A minibinder for a Roseburia Spo0A homolog

A phenylalanine on a surface helix is the most distinctive residue of this site, which lies on a stage 0 sporulation protein A homolog from unclassified Roseburia. The binder is a helical protein of 63 residues. All structures and all changes in binding described here are computed, and none is measured.

Target sequence: MKIAIIDDERPARSELRYLLSQVLPEAEIFEADGVKTADALMKEHIFQAIFLDINLGEVSGTVLASAIKEHQKKAAIVFVTAYQEYAVKAFELGAVDYILKPYDLDRIKKTLKRLEEQGYFAEEKETEKYEELDKLAVNAGDKIRLIDYRDIIYIEYNQRNSLIHTADNVYTENYTMTALTEKLEKKNFFRIHKSYLVNLQYMEELVPNLSNGYEVRLKHCPGELLPVSRSQIRHLKQLFEI

Starting binder: MTVKEILEEFIQEFPQLIDDELIGRLFQAAKEFYEEYGDDPGALEEFREKLREIVQEYLEKKQ

The phenylalanine is target F91. In the starting model, V3, K4 and L7 from the binder's first helix and F27, A30, K31 and Y34 from its second surround it. The second helix also runs along the target strand spanning D97 to L100, near the target arginines R107 and R114. Each step places one or more substitutions in the reference, meaning the best design so far, and is compared with it. Substitutions are always in the binder.

Step 1. D20W and A30F both fall in the second helix. D20 hydrogen-bonds to the backbone of target L100 and forms a salt bridge with target R107, while A30 lies against target F91. The variant is a drop, predicted to bind far worse. It cannot be placed reliably on the target. Both substitutions put a large ring where a small side chain sits close to the target, so crowding is a likely cause, though either could be responsible.

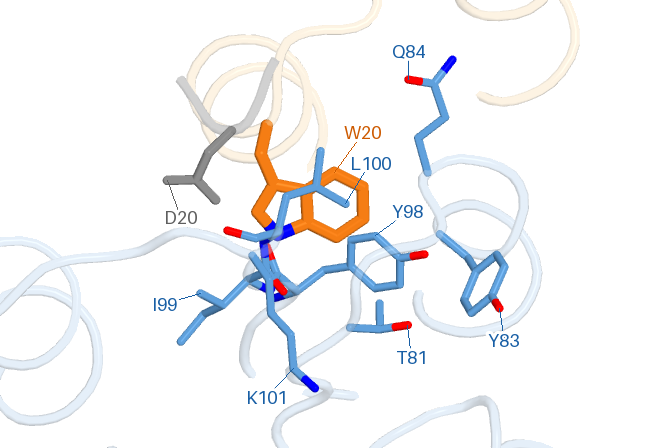
D20W near target Y98, I99 and L100, with the variant laid onto the earlier pose; the old side chain is gray, the new one orange and the target blue. Dashes in these pictures mark polar contacts in a single prediction; the text goes by what most predictions agree on, which may be fewer bonds.

Step 2. E8R reverses the charge of a first-helix residue that rests on target V88. The substitution is predicted to spare affinity, and the reference stays. R8 touches the same valine. The contact probably uses the hydrocarbon stem that glutamate and arginine share, leaving the charged tip with little to do.

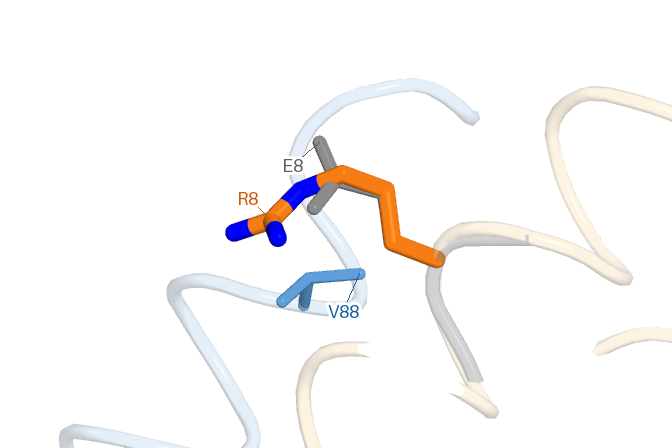
E8R beside target V88, with the old binder laid onto the new pose.

Step 3. V3I enlarges a first-helix contact with target F91. Q28E alters a second-helix residue that hydrogen-bonds to target D97, R114 and the backbone of V96. The predicted verdict is a severely impaired binder. No dependable bound structure emerges. Glutamate cannot donate hydrogen bonds as the glutamine amide does, and it would bring a negative charge next to D97. That is a plausible explanation, but V3I is not tested separately.

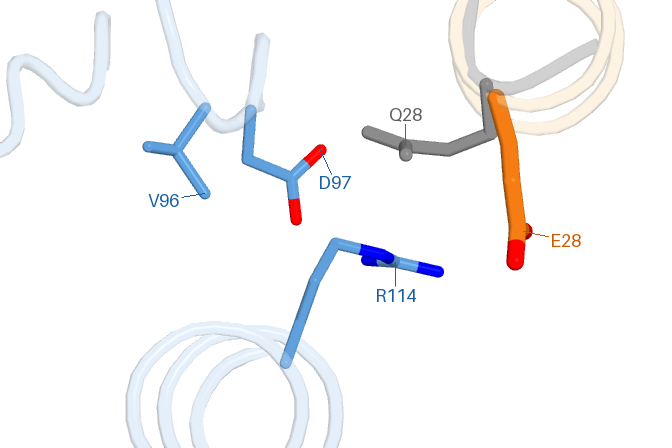
Q28E among target V96, D97 and R114, with the variant laid onto the earlier pose.

Step 4. I23M changes a second-helix residue seated among target Q84, A87, Y98 and L100. It seems that I23M is favorable to predicted binding, and the variant becomes the reference. M23 has the same neighbors as the isoleucine. The gain presumably comes from fit, since a longer, unbranched and flexible side chain can settle more closely into this largely hydrophobic hollow.

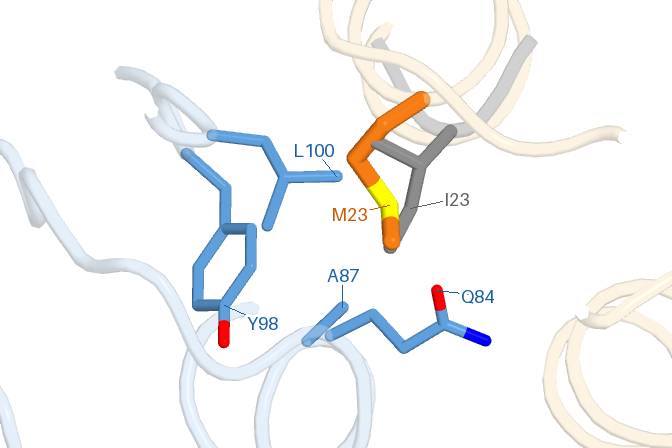
I23M among target Q84, A87, Y98 and L100.

Step 5. D20S replaces the aspartate that engages target L100 and R107, and E32P replaces a second-helix glutamate that only grazes target R114. Predicted affinity stands below that of the reference, so neither is kept. S20 retains the hydrogen bond to L100, reaches target Y103 and trades the salt bridge for a backbone hydrogen bond with R107. Binder E21 gains a salt bridge with target K110, while binder K31 loses its packing against target V96. Proline inside a helix disrupts backbone hydrogen bonding and may disturb the adjacent K31, although this step cannot separate the two substitutions.

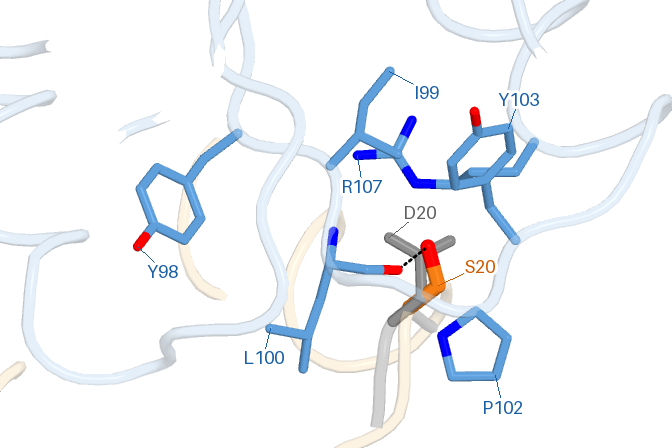
D20S near target L100, Y103 and R107.

Step 6. L7M, I18Y and M23L are made together. L7 lies against target V88 and F91, the loop residue I18 brushes target Q84 and L100, and M23 fills the hollow beside target Y98. The predicted binding verdict is worsened, and the reference stays. Each new residue keeps the partners of the old one, so the contacts do not explain the loss. Giving up the methionine favored in step 4 is a reasonable suspect, without excluding the other two.

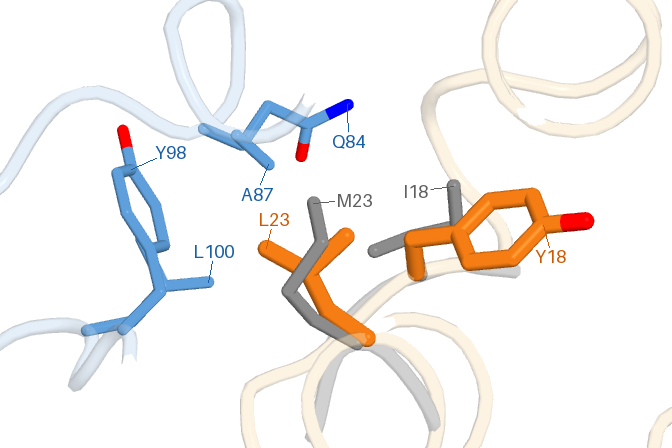
M23L and I18Y near target Q84, A87, Y98 and L100, with the old binder laid onto the new pose.

Step 7. E8Q, G24L and F27Y touch both contacting helices. E8 rests on target V88, G24 just reaches target R107, and F27 is nested among target A90, F91, A95, D97 and Y98. This variant is a drop, with much weaker predicted binding. The model finds no convincing position for it. Position 8 has already tolerated arginine, which shifts suspicion to the others: leucine may not fit where glycine sits, and a tyrosine hydroxyl may be costly to bury.

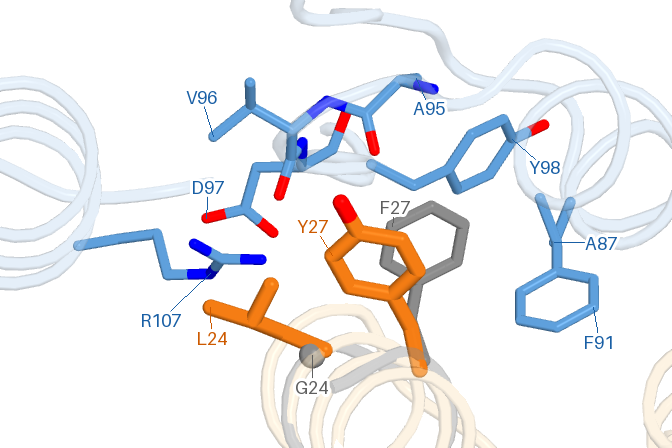
F27Y and G24L near target A87, F91, Y98 and R107, with the variant laid onto the earlier pose.

Step 8. I18M, D20N and G42E come together. I18 lightly touches target Q84 and L100, D20 bonds to target L100 and R107, and G42 in the third helix has no lasting target contact. The set is predicted to spare affinity and is not carried forward. M18 sits more firmly against Q84, and E42 stays clear of the target. N20 lies against L100, Y103 and R107 but has neither the hydrogen bond nor the salt bridge. Either those bonds are dispensable, or a gain elsewhere offsets their loss.

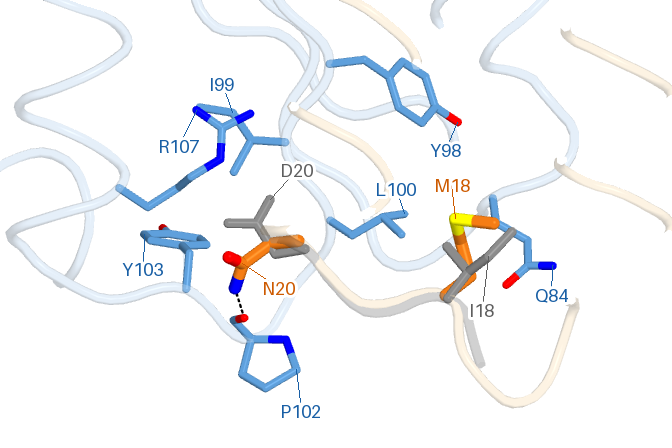
D20N and I18M near target Q84, L100, Y103 and R107.

Step 9. D19L changes a loop residue that skims target L100, and E32D shortens the glutamate at the edge of target R114. The verdict from the prediction is a greatly impaired binder. Its position on the target is uncertain, and the slight original contacts do not account for so large a loss. One possibility is that D19 steadies the start of the second helix, a capping role that aspartate often plays and leucine cannot.

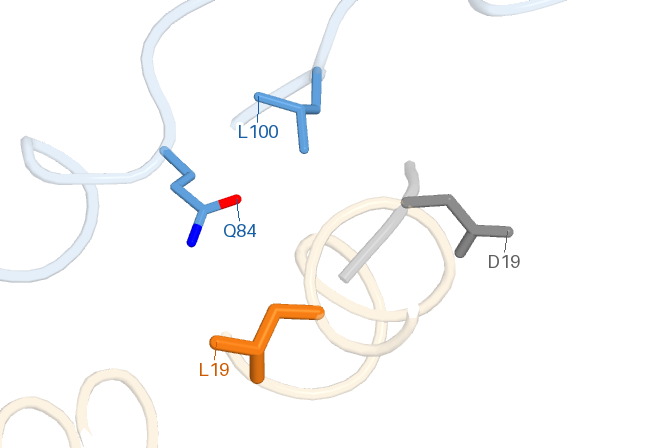
D19L near target Q84 and L100, with the variant laid onto the earlier pose.

Step 10. I18M is paired with D20S, again replacing the light contact near target Q84 and the aspartate bonded to target L100 and R107. The pair appears favorable to predicted binding, and both substitutions enter the reference. M18 settles against Q84. S20 hydrogen-bonds to the L100 backbone, touches target Y103 and makes a backbone hydrogen bond with R107. The salt bridge is evidently not required. Comparison with step 8 suggests that serine suits this spot better than asparagine, though G42E was also present there. The result also makes proline the likelier cause of the loss in step 5.

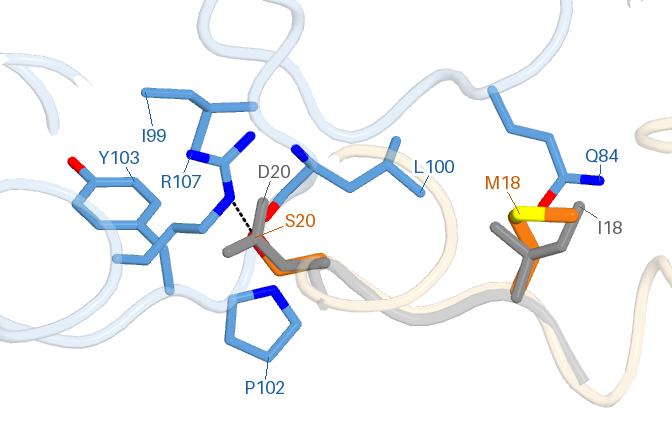
D20S and I18M near target Q84, L100, Y103 and R107, with the old binder laid onto the new pose.

Step 11. E8R returns with D40G and K50R. E8 touches target V88, the loop residue D40 hydrogen-bonds to the backbone of target K194, and K50 in the third helix makes no regular contact. Predicted affinity stands level with that of the reference, which is retained. R8 still meets V88, while G40 and R50 do not engage the target. The lost bond to K194 is outside the main patch and seems to contribute little.

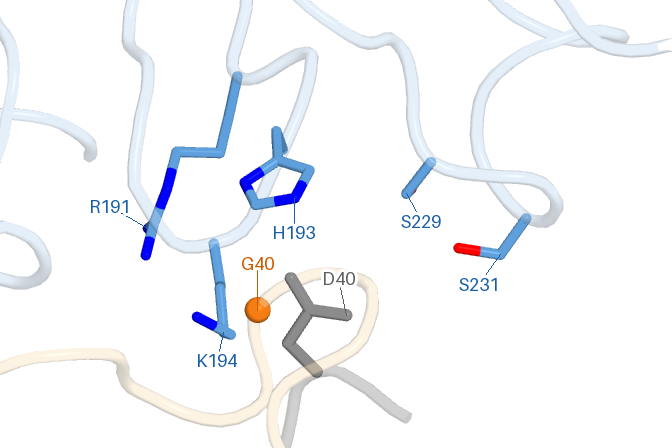
D40G near target R191, H193 and K194.

Step 12. Y34K removes an aromatic ring that leans on target F91 from late in the second helix. The predicted binding verdict is steady, and Y34 stays. K34 also lies against F91. The lysine's hydrocarbon chain can probably cover this edge of the ring about as well as tyrosine does.

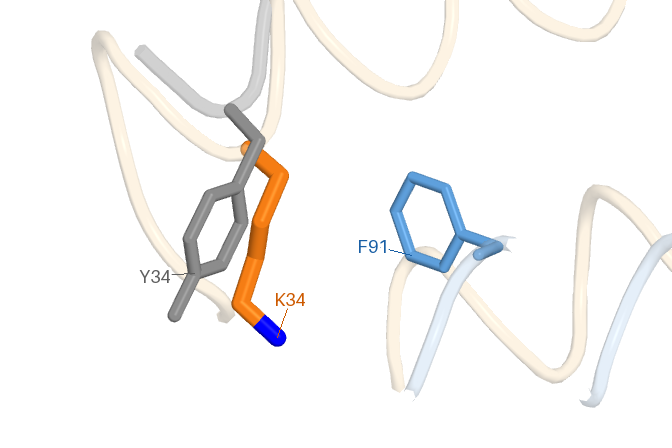
Y34K beside target F91.

Step 13. T2G, P15S and L44M are scattered through the binder. T2 near the N terminus and L44 in the third helix have no persistent target contact, and P15 at the end of the first helix grazes target Q84. The variant is a keeper, predicted to bind better, and all three join the reference. S15 still only grazes Q84, and G2 and M44 stay off the target. These contacts do not explain the gain. It may reflect a change in the binder's own fold, and no single substitution can be credited.

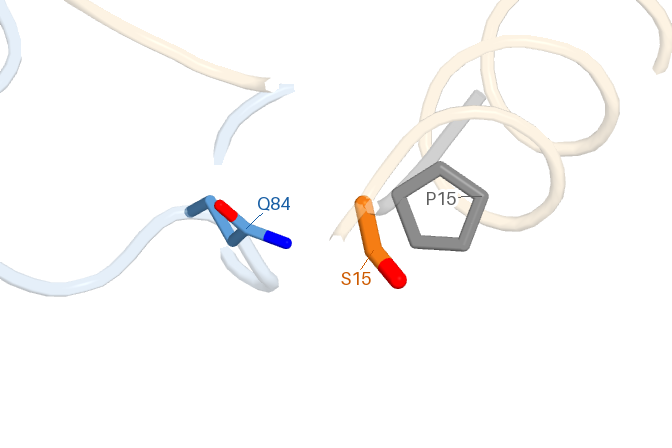
P15S beside target Q84.

Step 14. I6V and F33T shrink hydrophobic residues in the first and second helices, neither of which normally touches the target. The pair is predicted to spare affinity, and the reference is unchanged. V6 and T33 likewise stay out of the interface. The fold apparently absorbs the smaller side chains without shifting its binding face.

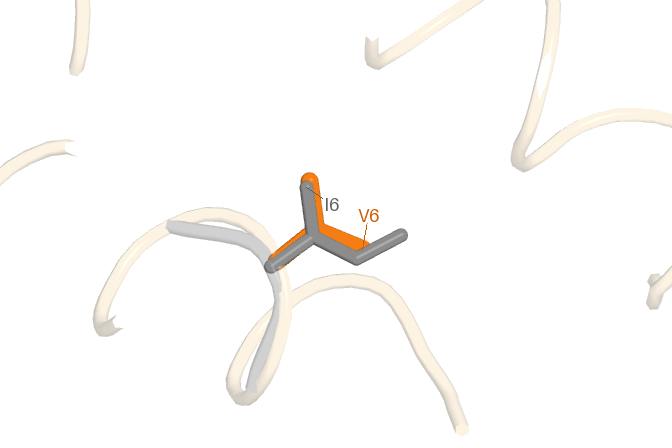
I6V, with no target residue close enough to be drawn.

Step 15. E32D is made alone, at a position that has no stable target contact in the current reference. The predicted verdict is an equivalent binder, so E32 stays. D32 makes no lasting contact either. This points to D19L as the likelier source of the loss in step 9, although the reference has changed since then.

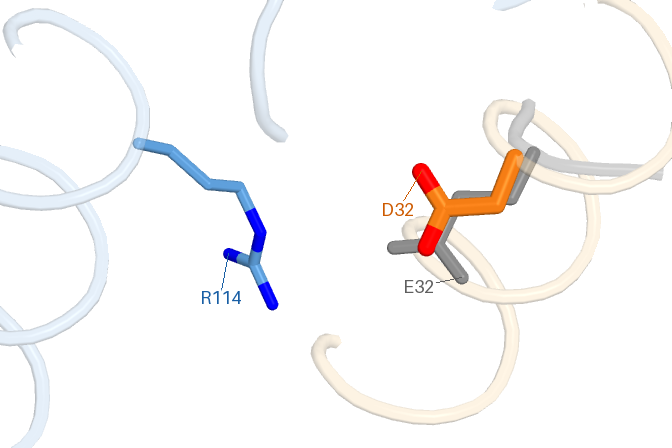
E32D near target R114.

Step 16. S20M is combined with E32D. S20 hydrogen-bonds to the backbone of target L100 and sits by Y103 and R107, while E32 remains off the target. The pair seems strongly unfavorable to predicted binding and is discarded. M20 spreads over target L100, Y103, D104 and R107 and keeps the backbone bond with R107, but the hydrogen bond to L100 is gone. D32 gains a salt bridge with target R114. Because E32D alone is neutral, S20M is the probable cause. Asparagine also lacks the L100 bond without an overall loss in step 8, so methionine's length and nonpolar character may matter more than that bond.

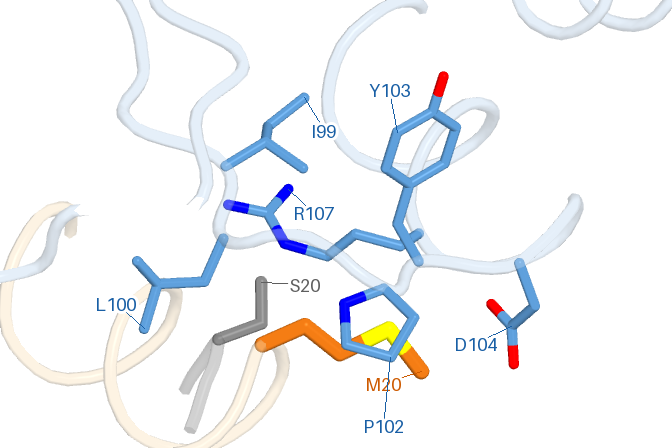
S20M among target L100, Y103, D104 and R107.

Step 17. K4R, F27E and Y37K are made together. K4 lies along target V88 and F91 and forms a salt bridge with target E92. F27 occupies the pocket lined by target A87, A90, F91, A95, D97 and Y98, and Y37 at the end of the second helix is outside the interface. Predicted affinity stands far below that of the reference. The modelled complex is too uncertain to read contacts from. F27E is the leading suspect, since it would replace a buried ring with a negative charge close to D97.

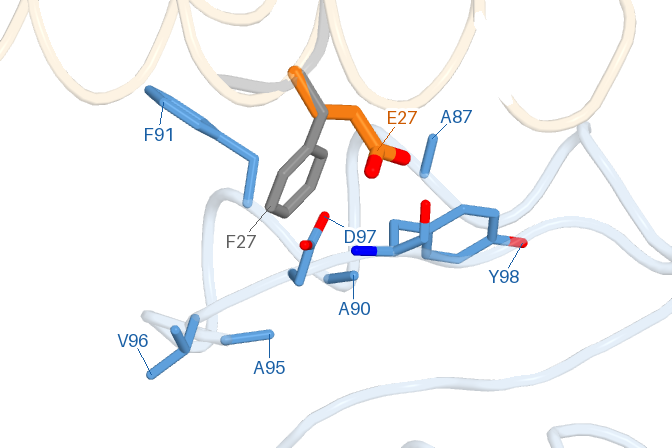
F27E among target A87, A90, F91, A95, D97 and Y98, with the variant laid onto the earlier pose.

Step 18. F27Y, K31E and E32F all lie in the second helix. F27 fills the pocket beside target F91, K31 lies against target F91 and V96 and hydrogen-bonds to the backbone of A95, and E32 has no regular partner. The predicted binding verdict is sharply worsened, and the reference stays. No trustworthy binding mode is found. Glutamate cannot replace the lysine as a hydrogen-bond donor, and F27Y is shared with the large loss in step 7. Both are plausible causes, but none of the three is isolated.

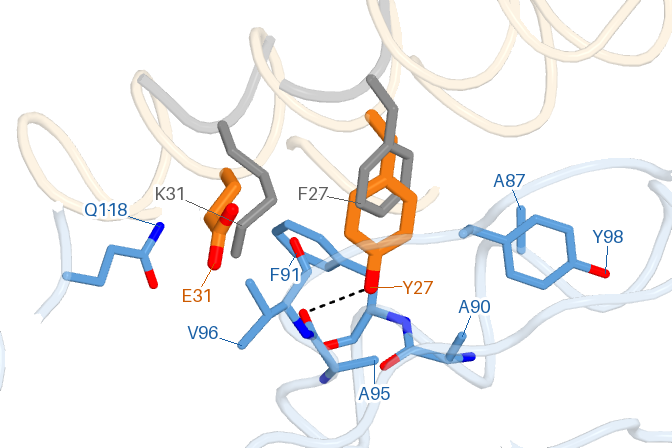
F27Y and K31E near target A90, F91, A95, V96 and Y98.

The best design overall is the reference from step 13, which carries T2G, P15S, I18M, D20S, I23M and L44M. It is predicted to bind far better than the starting binder, and its modelled interface is confident.

Final binder: MGVKEILEEFIQEFSQLMDSELMGRLFQAAKEFYEEYGDDPGAMEEFREKLREIVQEYLEKKQ

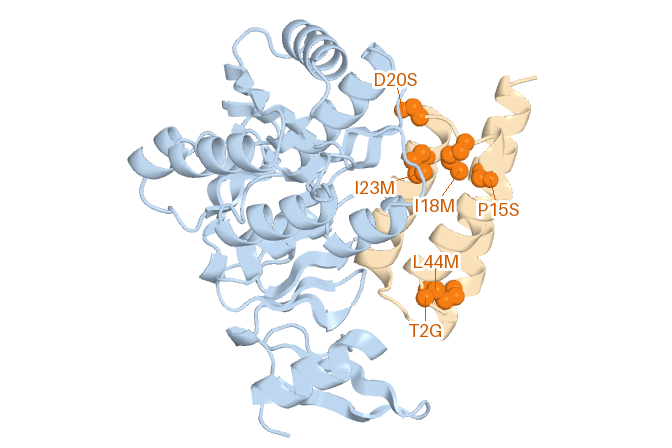
The whole final complex, with the target pale blue, the binder pale orange and the side chains that differ from the start as orange spheres.

The predictions favor a binder that encloses target F91 and fills the hydrophobic surface between it and Y98. Binder F27 is central, with V3, K4, L7, A30, K31 and Y34 around the target's ring. Methionine is preferred to isoleucine at binder position 23, beside target A87, Y98 and L100. Position 20 is best served by a small polar side chain, with serine bonding to the L100 backbone in company with M18 against target Q84. The favored designs also keep hydrogen-bond donors at Q28 and K31, facing the backbone of target V96 and A95, and the salt bridge from K4 to target E92. At the rim, position 8 accepts either charge and position 34 accepts lysine.

The clearest thing to avoid is a large, nonpolar side chain at position 20. Tyrosine or glutamate at 27, glutamate at 28 or 31, added bulk at 24 or 30, leucine at 19 and proline at 32 all accompany predicted losses. Each appears only alongside other substitutions, so these warnings are less certain.